Engineer: How does a nanobody cover a hydrophobic patch bordered by charged side chains, which are costly to bury without partners? That is the problem at this helix-and-strand site on a plasmid stabilization protein from the Rhizobium/Agrobacterium group.

The target is: MKLRFTPDAVRDLEELRDWLMPRSPSGHRHVVSAIRAALLRIQDQPQSGRPTARPDIREAIEPRYGFILPYTVRGNVLWVLRVYNARRHPLIWTDDSFG

The starting nanobody is: DVQLVESGGGLVQPGGSLRLSCAASGFTFEFYIMGWFRQAPGKEREFIGAIRPVTDDTYYAVSEKGRFTISRDNSKNTLYLQMNSLRPEDTAVYYCAANRGYGDPDFPENYDYWGQGTLVTVSS

The two are predicted to dock like this:
């Protein structure tokens, strides 16, 4: 299954990088790795995300940093619609516990 | 600021092999579609292939399938093109490019960032 990002999801990822990279390059690497792992899980099992009010949209939960990844499947393509944090920026994103 | 720098071009004999590199900076490399293009003198820029974000699934132009291999190393922010069984028709300037992930990979207008290119010459 192909994995693609909408323009909104790309902007979300760019905004995350713009905010986090100057504050904690290592925190950014860890957040990227966690988001990637969540995306690989839903690509492997597209039905594993939780349902939403929209029947065609499910959400992957990235549990370490609290990212929410709404997605939809159209044909052989998994579309990542957004990448956002319901709480705000990750809890441990300074240059401390990640390296 | 985004930078893409190709290297590894040069003169090679027909039937030879060459590995091109593209060093990337200024963006989250592993979330972009990365593509290779080439342009021979007097011809339009031609799509070679691309590698998708996250999954690293590769997609090649039909004519190049089997001779060329695209890969990347996310720890080094480097894209690669391995070219085997080179022919004089492969002589061109080779470009790497970055697509933000929402455009089809085979259209050059969907790529936001481009390298300066590296020349590959295949001749005896």

Analyst: Every structure and outcome here comes from computation, with no experimental measurement behind it. Numbering runs sequentially along each chain and follows no antibody scheme.

Engineer: Each round alters the binder and is compared with the current lead, the best design so far. First comes asparagine in place of Thr55, a CDR2 residue resting against target Gln43. Does it improve recognition?

Analyst: Yes, predicted recognition improves, and Asn55 is kept. It also rests against Gln43, so the contacts leave the gain unexplained.

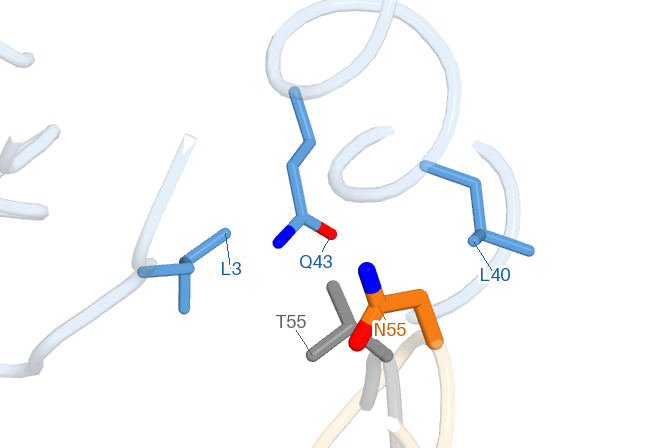
Asparagine (orange) in place of Thr55 (gray), with target Leu3, Leu40 and Gln43 (blue). The close-ups each come from a single predicted structure, whose polar contacts are dashed; the discussion ignores those that don't recur across predictions.

Engineer: Next are asparagine in place of Thr28 in CDR1 and leucine in place of Tyr102 in CDR3. The threonine touches target His28 and Val32, the tyrosine target Pro7 and Val10. Harmful or helpful?

Analyst: Very harmful, apparently. No reliable binding arrangement is predicted, and neither substitution can be blamed individually.

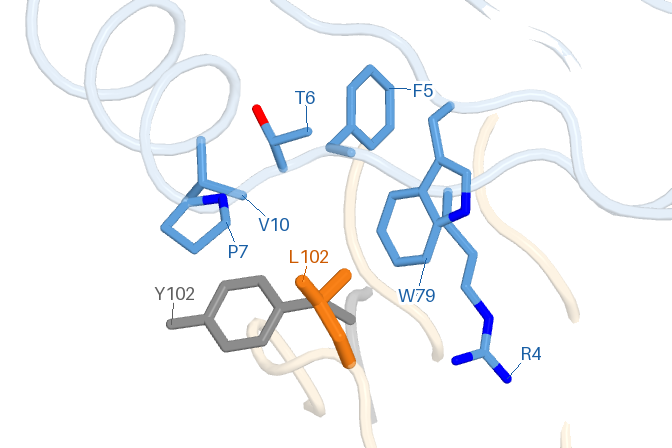
Leucine in place of Tyr102, overlaid on the earlier pose near target Pro7 and Val10.

Engineer: Which way would binding move with leucine in place of Thr28 and histidine in place of Arg100? That CDR3 arginine touches target Val10 and forms a salt bridge with target Glu14.

Analyst: Sharply downward, in the prediction, with no dependable pose. Mostly neutral histidine would probably forfeit the salt bridge, though the leucine may also contribute.

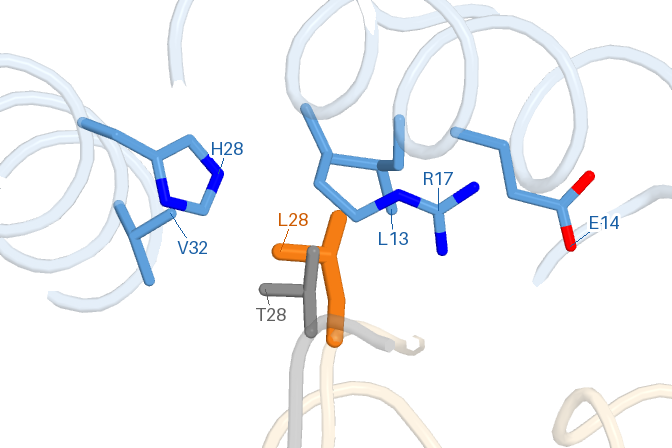
Leucine in place of Thr28, near target His28 and Val32.

Engineer: Take methionine in place of Tyr32 in CDR1 and isoleucine in place of Val54 in CDR2. The tyrosine hydrogen-bonds to target Glu14; the valine meets target Leu3, Leu39 and Leu40, with a backbone hydrogen bond to Arg36. Does recognition improve?

Analyst: No, modelled recognition worsens. Isoleucine retains those contacts, but methionine finds no steady partner. Losing the Glu14 bond is a plausible cause, though it is not isolated.

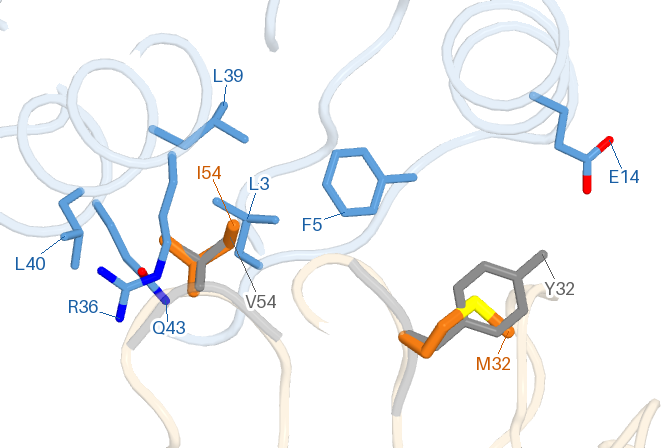
Isoleucine in place of Val54 and methionine in place of Tyr32, with target Glu14, Leu39 and Leu40.

Engineer: Is leucine in place of Phe31 harmful or helpful? This CDR1 ring sits among target Phe5, Leu13, Val32, Ile35 and Arg36.

Analyst: Harmful, by prediction. Leucine no longer reaches Ile35 or Arg36, suggesting that it underfills this largely hydrophobic pocket.

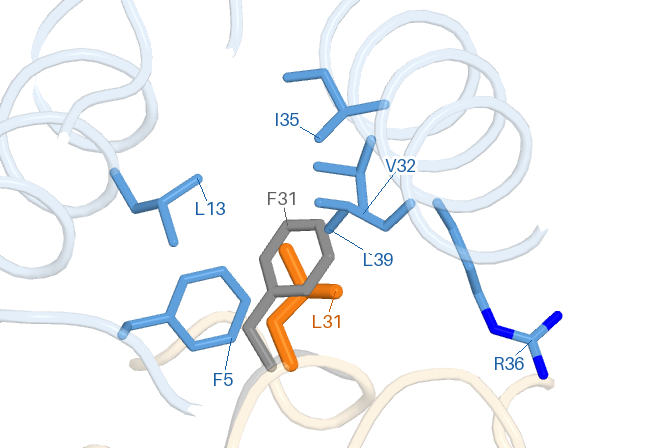
Leucine in place of Phe31, among target Phe5, Leu13, Val32 and Ile35.

Engineer: In what direction would valine in place of Phe31, in that same pocket, move binding?

Analyst: Far downward, as computed, and the complex becomes uncertain. Valine is shorter still and probably leaves more space empty.

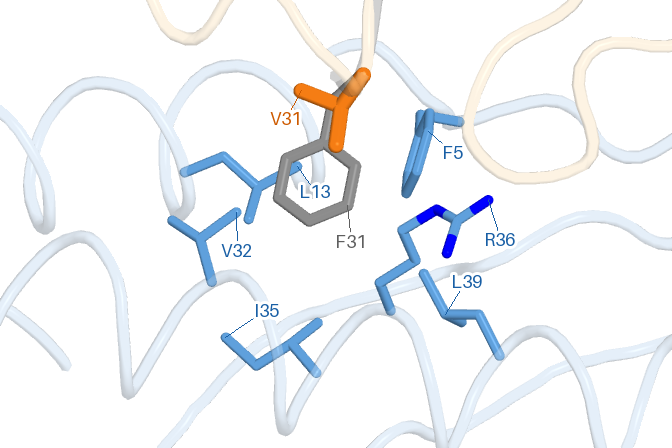
Valine in place of Phe31, overlaid on the earlier pose near target Phe5 and Leu13.

Engineer: Does glutamate in place of Phe31 give better recognition there?

Analyst: No, predicted recognition is much worse, with no convincing placement. Burying a carboxylate among hydrophobic groups is likely costly, even with target Arg36 nearby.

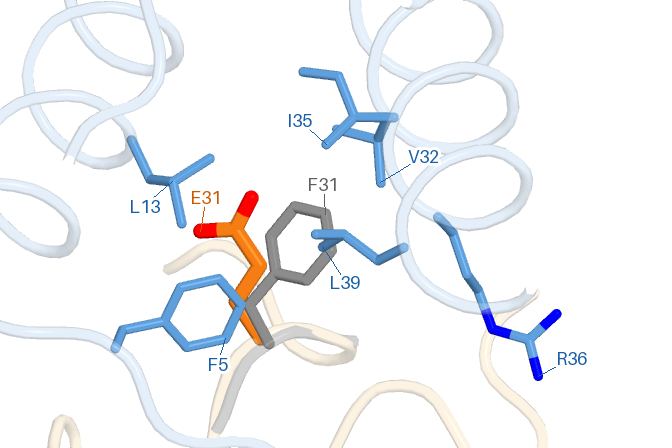
Glutamate in place of Phe31, overlaid on the earlier pose near target Ile35 and Arg36.

Engineer: Now serine in place of Thr28, beside target His28 and Val32, accompanies leucine in place of Phe31 in the pocket. Harmful or helpful?

Analyst: Harmful, the prediction suggests. Serine gains a hydrogen bond to target His28, while binder Tyr32 loses its bond to target Glu14. Leucine is already unfavorable alone, and serine does not rescue it.

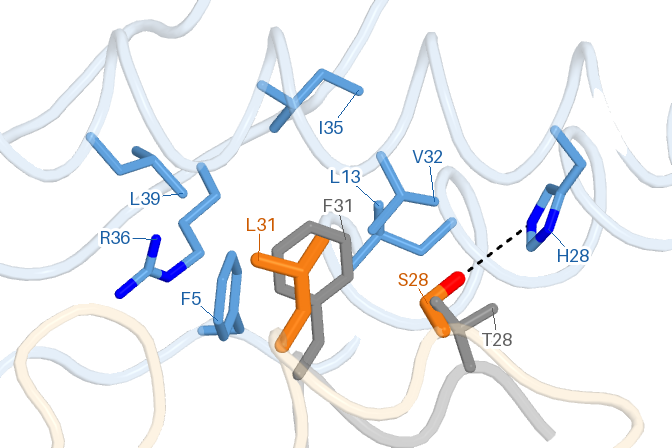
Leucine in place of Phe31 and serine in place of Thr28, with target Phe5, His28 and Val32.

Engineer: Where would aspartate in place of Phe27 take binding? This CDR1 residue only grazes target Arg17.

Analyst: Steeply downward, as modelled, leaving no trustworthy pose. So faint a contact hardly explains that; the ring may instead support the loop's shape.

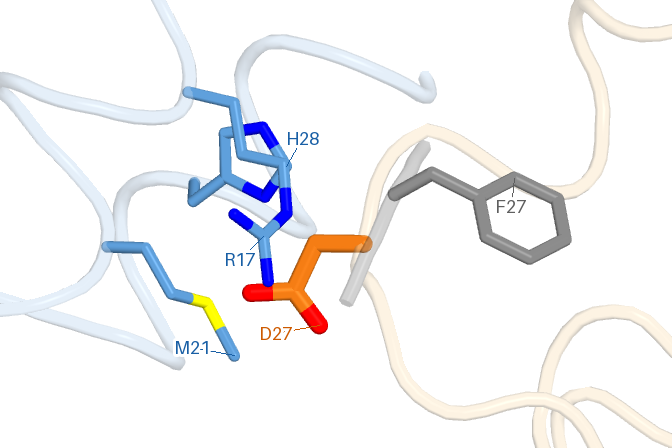
Aspartate in place of Phe27, overlaid on the earlier pose near target Arg17, Met21 and His28.

Engineer: In CDR3, consider arginine in place of Gly101 and isoleucine in place of Asp104. The glycine brushes target Arg4 and Phe5, and the aspartate forms a salt bridge with Arg4. Does recognition improve?

Analyst: No, it is predicted to worsen greatly, without a settled pose. Added bulk or a more positive loop near target Arg4 could be responsible, but the substitutions cannot be separated.

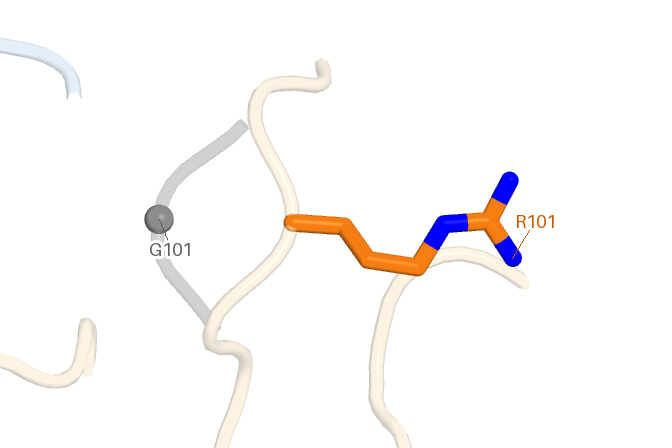
Arginine in place of Gly101, overlaid on the earlier pose, with no target residue close enough to draw.

Engineer: Is valine in place of Phe27, at the fringe by target Arg17, harmful or helpful?

Analyst: Severely harmful, it seems, and the predicted placement is unreliable. Both a charged and a small hydrophobic replacement fare badly, consistent with a structural role for the ring.

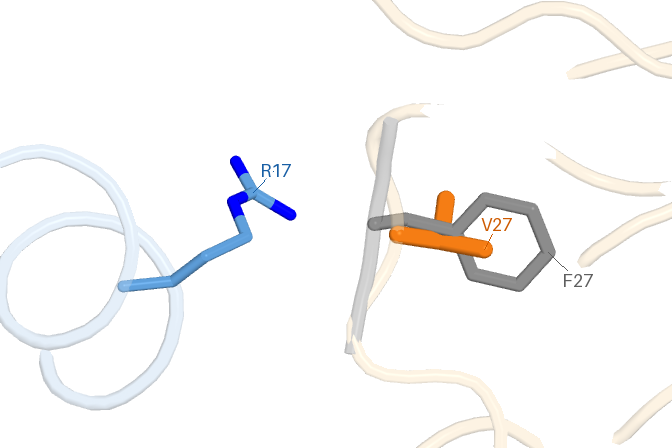
Valine in place of Phe27, near target Arg17.

Engineer: Next come glutamate in place of Arg52 and alanine in place of Gly101. The CDR2 arginine lies near target Lys2 and Arg4, both positive, while the glycine skims target Arg4 and Phe5. Which way does binding go?

Analyst: Strongly upward, in the prediction, and both join the current lead. Glu52 forms a salt bridge with target Arg4, which binder Asp104 gives up. Ala101 nestles against target Phe5, and their backbones hydrogen-bond. Relieved repulsion and a closer fit may both help, though neither is isolated.

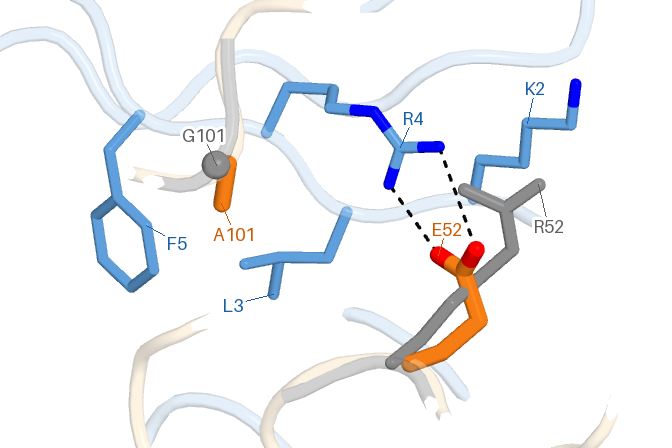
Glutamate in place of Arg52 and alanine in place of Gly101, with target Lys2, Arg4 and Phe5.

Engineer: Does tyrosine in place of Gly26, a CDR1 residue scarcely reaching target Arg17, improve recognition?

Analyst: No, computed recognition worsens. Tyrosine contacts target Arg17 and Met21 and hydrogen-bonds to Asp18. However, binder Ala101 loses its backbone bond and binder Arg72 approaches the like-charged target Arg36, which may outweigh those gains.

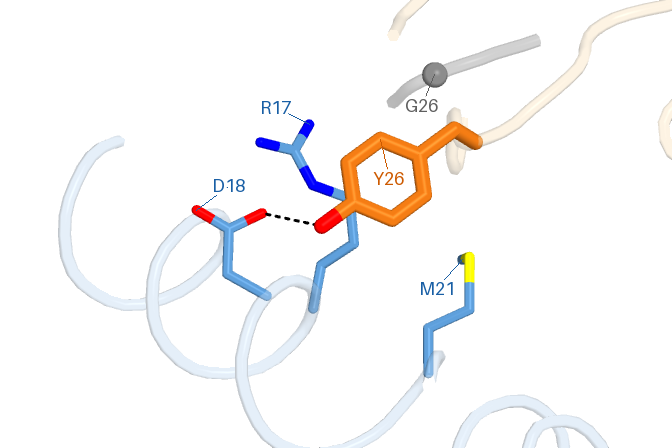
Tyrosine in place of Gly26, with target Arg17, Asp18 and Met21.

Engineer: What about threonine in place of Asn55, beside target Gln43, with phenylalanine in place of Tyr102, now against target Pro7, Val10 and Trp79? Harmful or helpful?

Analyst: Harmful, judging by the prediction. Threonine keeps the Gln43 contact, while phenylalanine trades target Val10 for Thr6. Undoing the first round's gain may matter, as may removing the tyrosine hydroxyl.

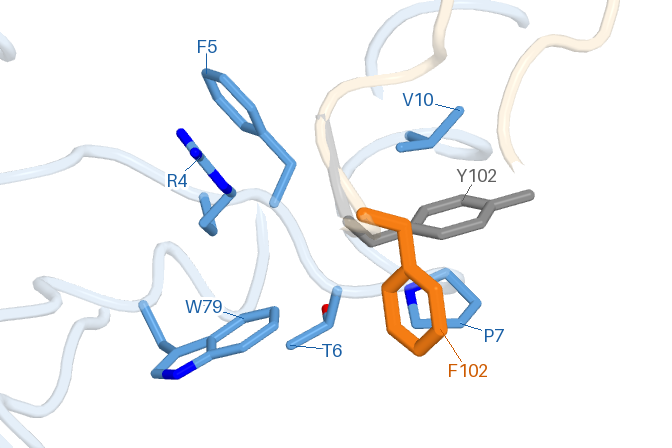
Phenylalanine in place of Tyr102, with target Thr6, Pro7, Val10 and Trp79.

Engineer: How would binding move with threonine in place of Tyr102, on that same patch?

Analyst: Upward, as modelled, so Thr102 is carried forward. It only brushes target residues such as Thr6, Val10 and Trp79, and binder Tyr32 loses its bond to target Glu14. The contacts do not account for the improvement.

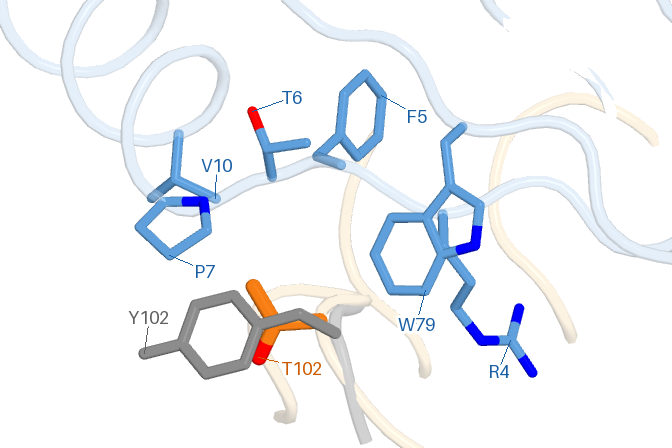
Threonine in place of Tyr102, with target Thr6, Val10 and Trp79.

Engineer: Does aspartate in place of Glu30 improve recognition? This CDR1 glutamate makes only glancing contact with target Val32 and Arg36.

Analyst: No, predicted recognition is essentially unaffected, and Glu30 stays. Aspartate settles against Val32 and preserves the charge, so either length seems acceptable.

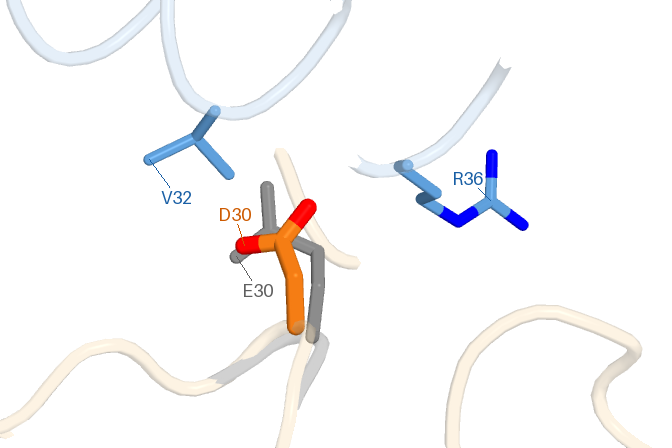
Aspartate in place of Glu30, with target Val32 and Arg36.

Engineer: Consider valine in place of Glu30, at that same edge, with glutamine in place of Val54, against target Leu3, Leu39 and Leu40. Harmful or helpful?

Analyst: Harmful, according to the prediction. Val30 touches target Arg36. Gln54 hydrogen-bonds to target Arg36 and Gln43 but loses Leu39, and binder Asn55 parts from Gln43. Polar bonds may compensate poorly for hydrophobic packing, although either substitution could be responsible.

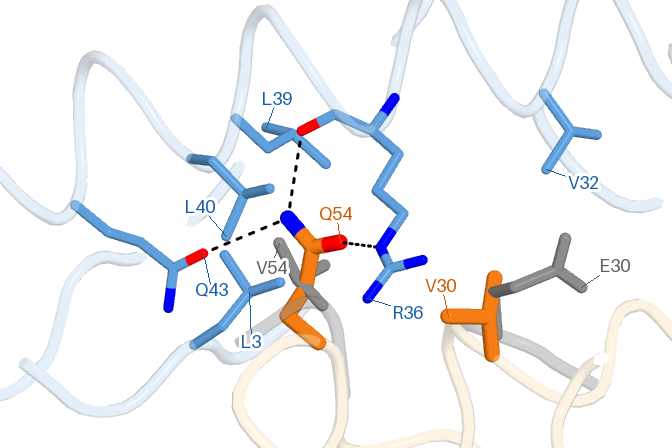
Glutamine in place of Val54 and valine in place of Glu30, with target Arg36, Leu39 and Gln43.

Engineer: Which design is best overall?

Analyst: The one carrying Glu52, Asn55, Ala101 and Thr102, which is predicted to bind far better than the starting nanobody.

Its sequence is: DVQLVESGGGLVQPGGSLRLSCAASGFTFEFYIMGWFRQAPGKEREFIGAIEPVNDDTYYAVSEKGRFTISRDNSKNTLYLQMNSLRPEDTAVYYCAANRATGDPDFPENYDYWGQGTLVTVSS

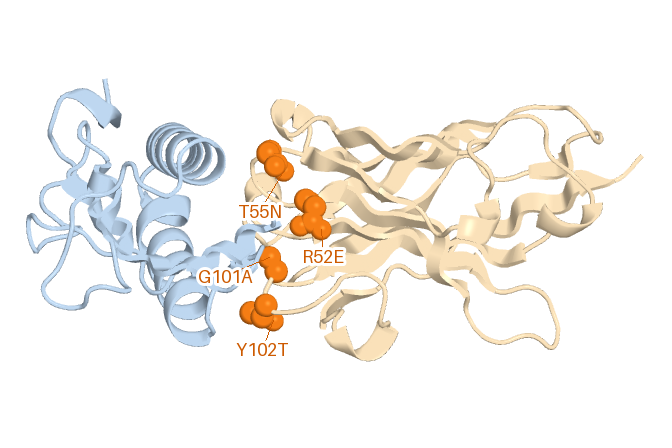
The final complex, with the target pale blue, the binder pale orange and the side chains that differ from the start as orange spheres.

Engineer: So what does this target want from a binder?

Analyst: The predictions favor a hydrophobic center, with the binder's aromatic Phe31 in the pocket around target Phe5, Leu13 and Ile35, and its compact Val54 against target Leu3, Leu39 and Leu40. Around that they favor opposite charges, with binder Glu52 facing target Arg4 and binder Arg100 facing target Glu14. Small Ala101 lies along target Phe5, asparagine suits binder position 55 beside target Gln43, and threonine is preferred to tyrosine at binder position 102.

They argue against shrinking or charging binder Phe31, and against giving up binder Phe27 merely because it makes little contact. Extra hydrogen bonds offer no assurance of a predicted gain when existing contacts are lost along the way.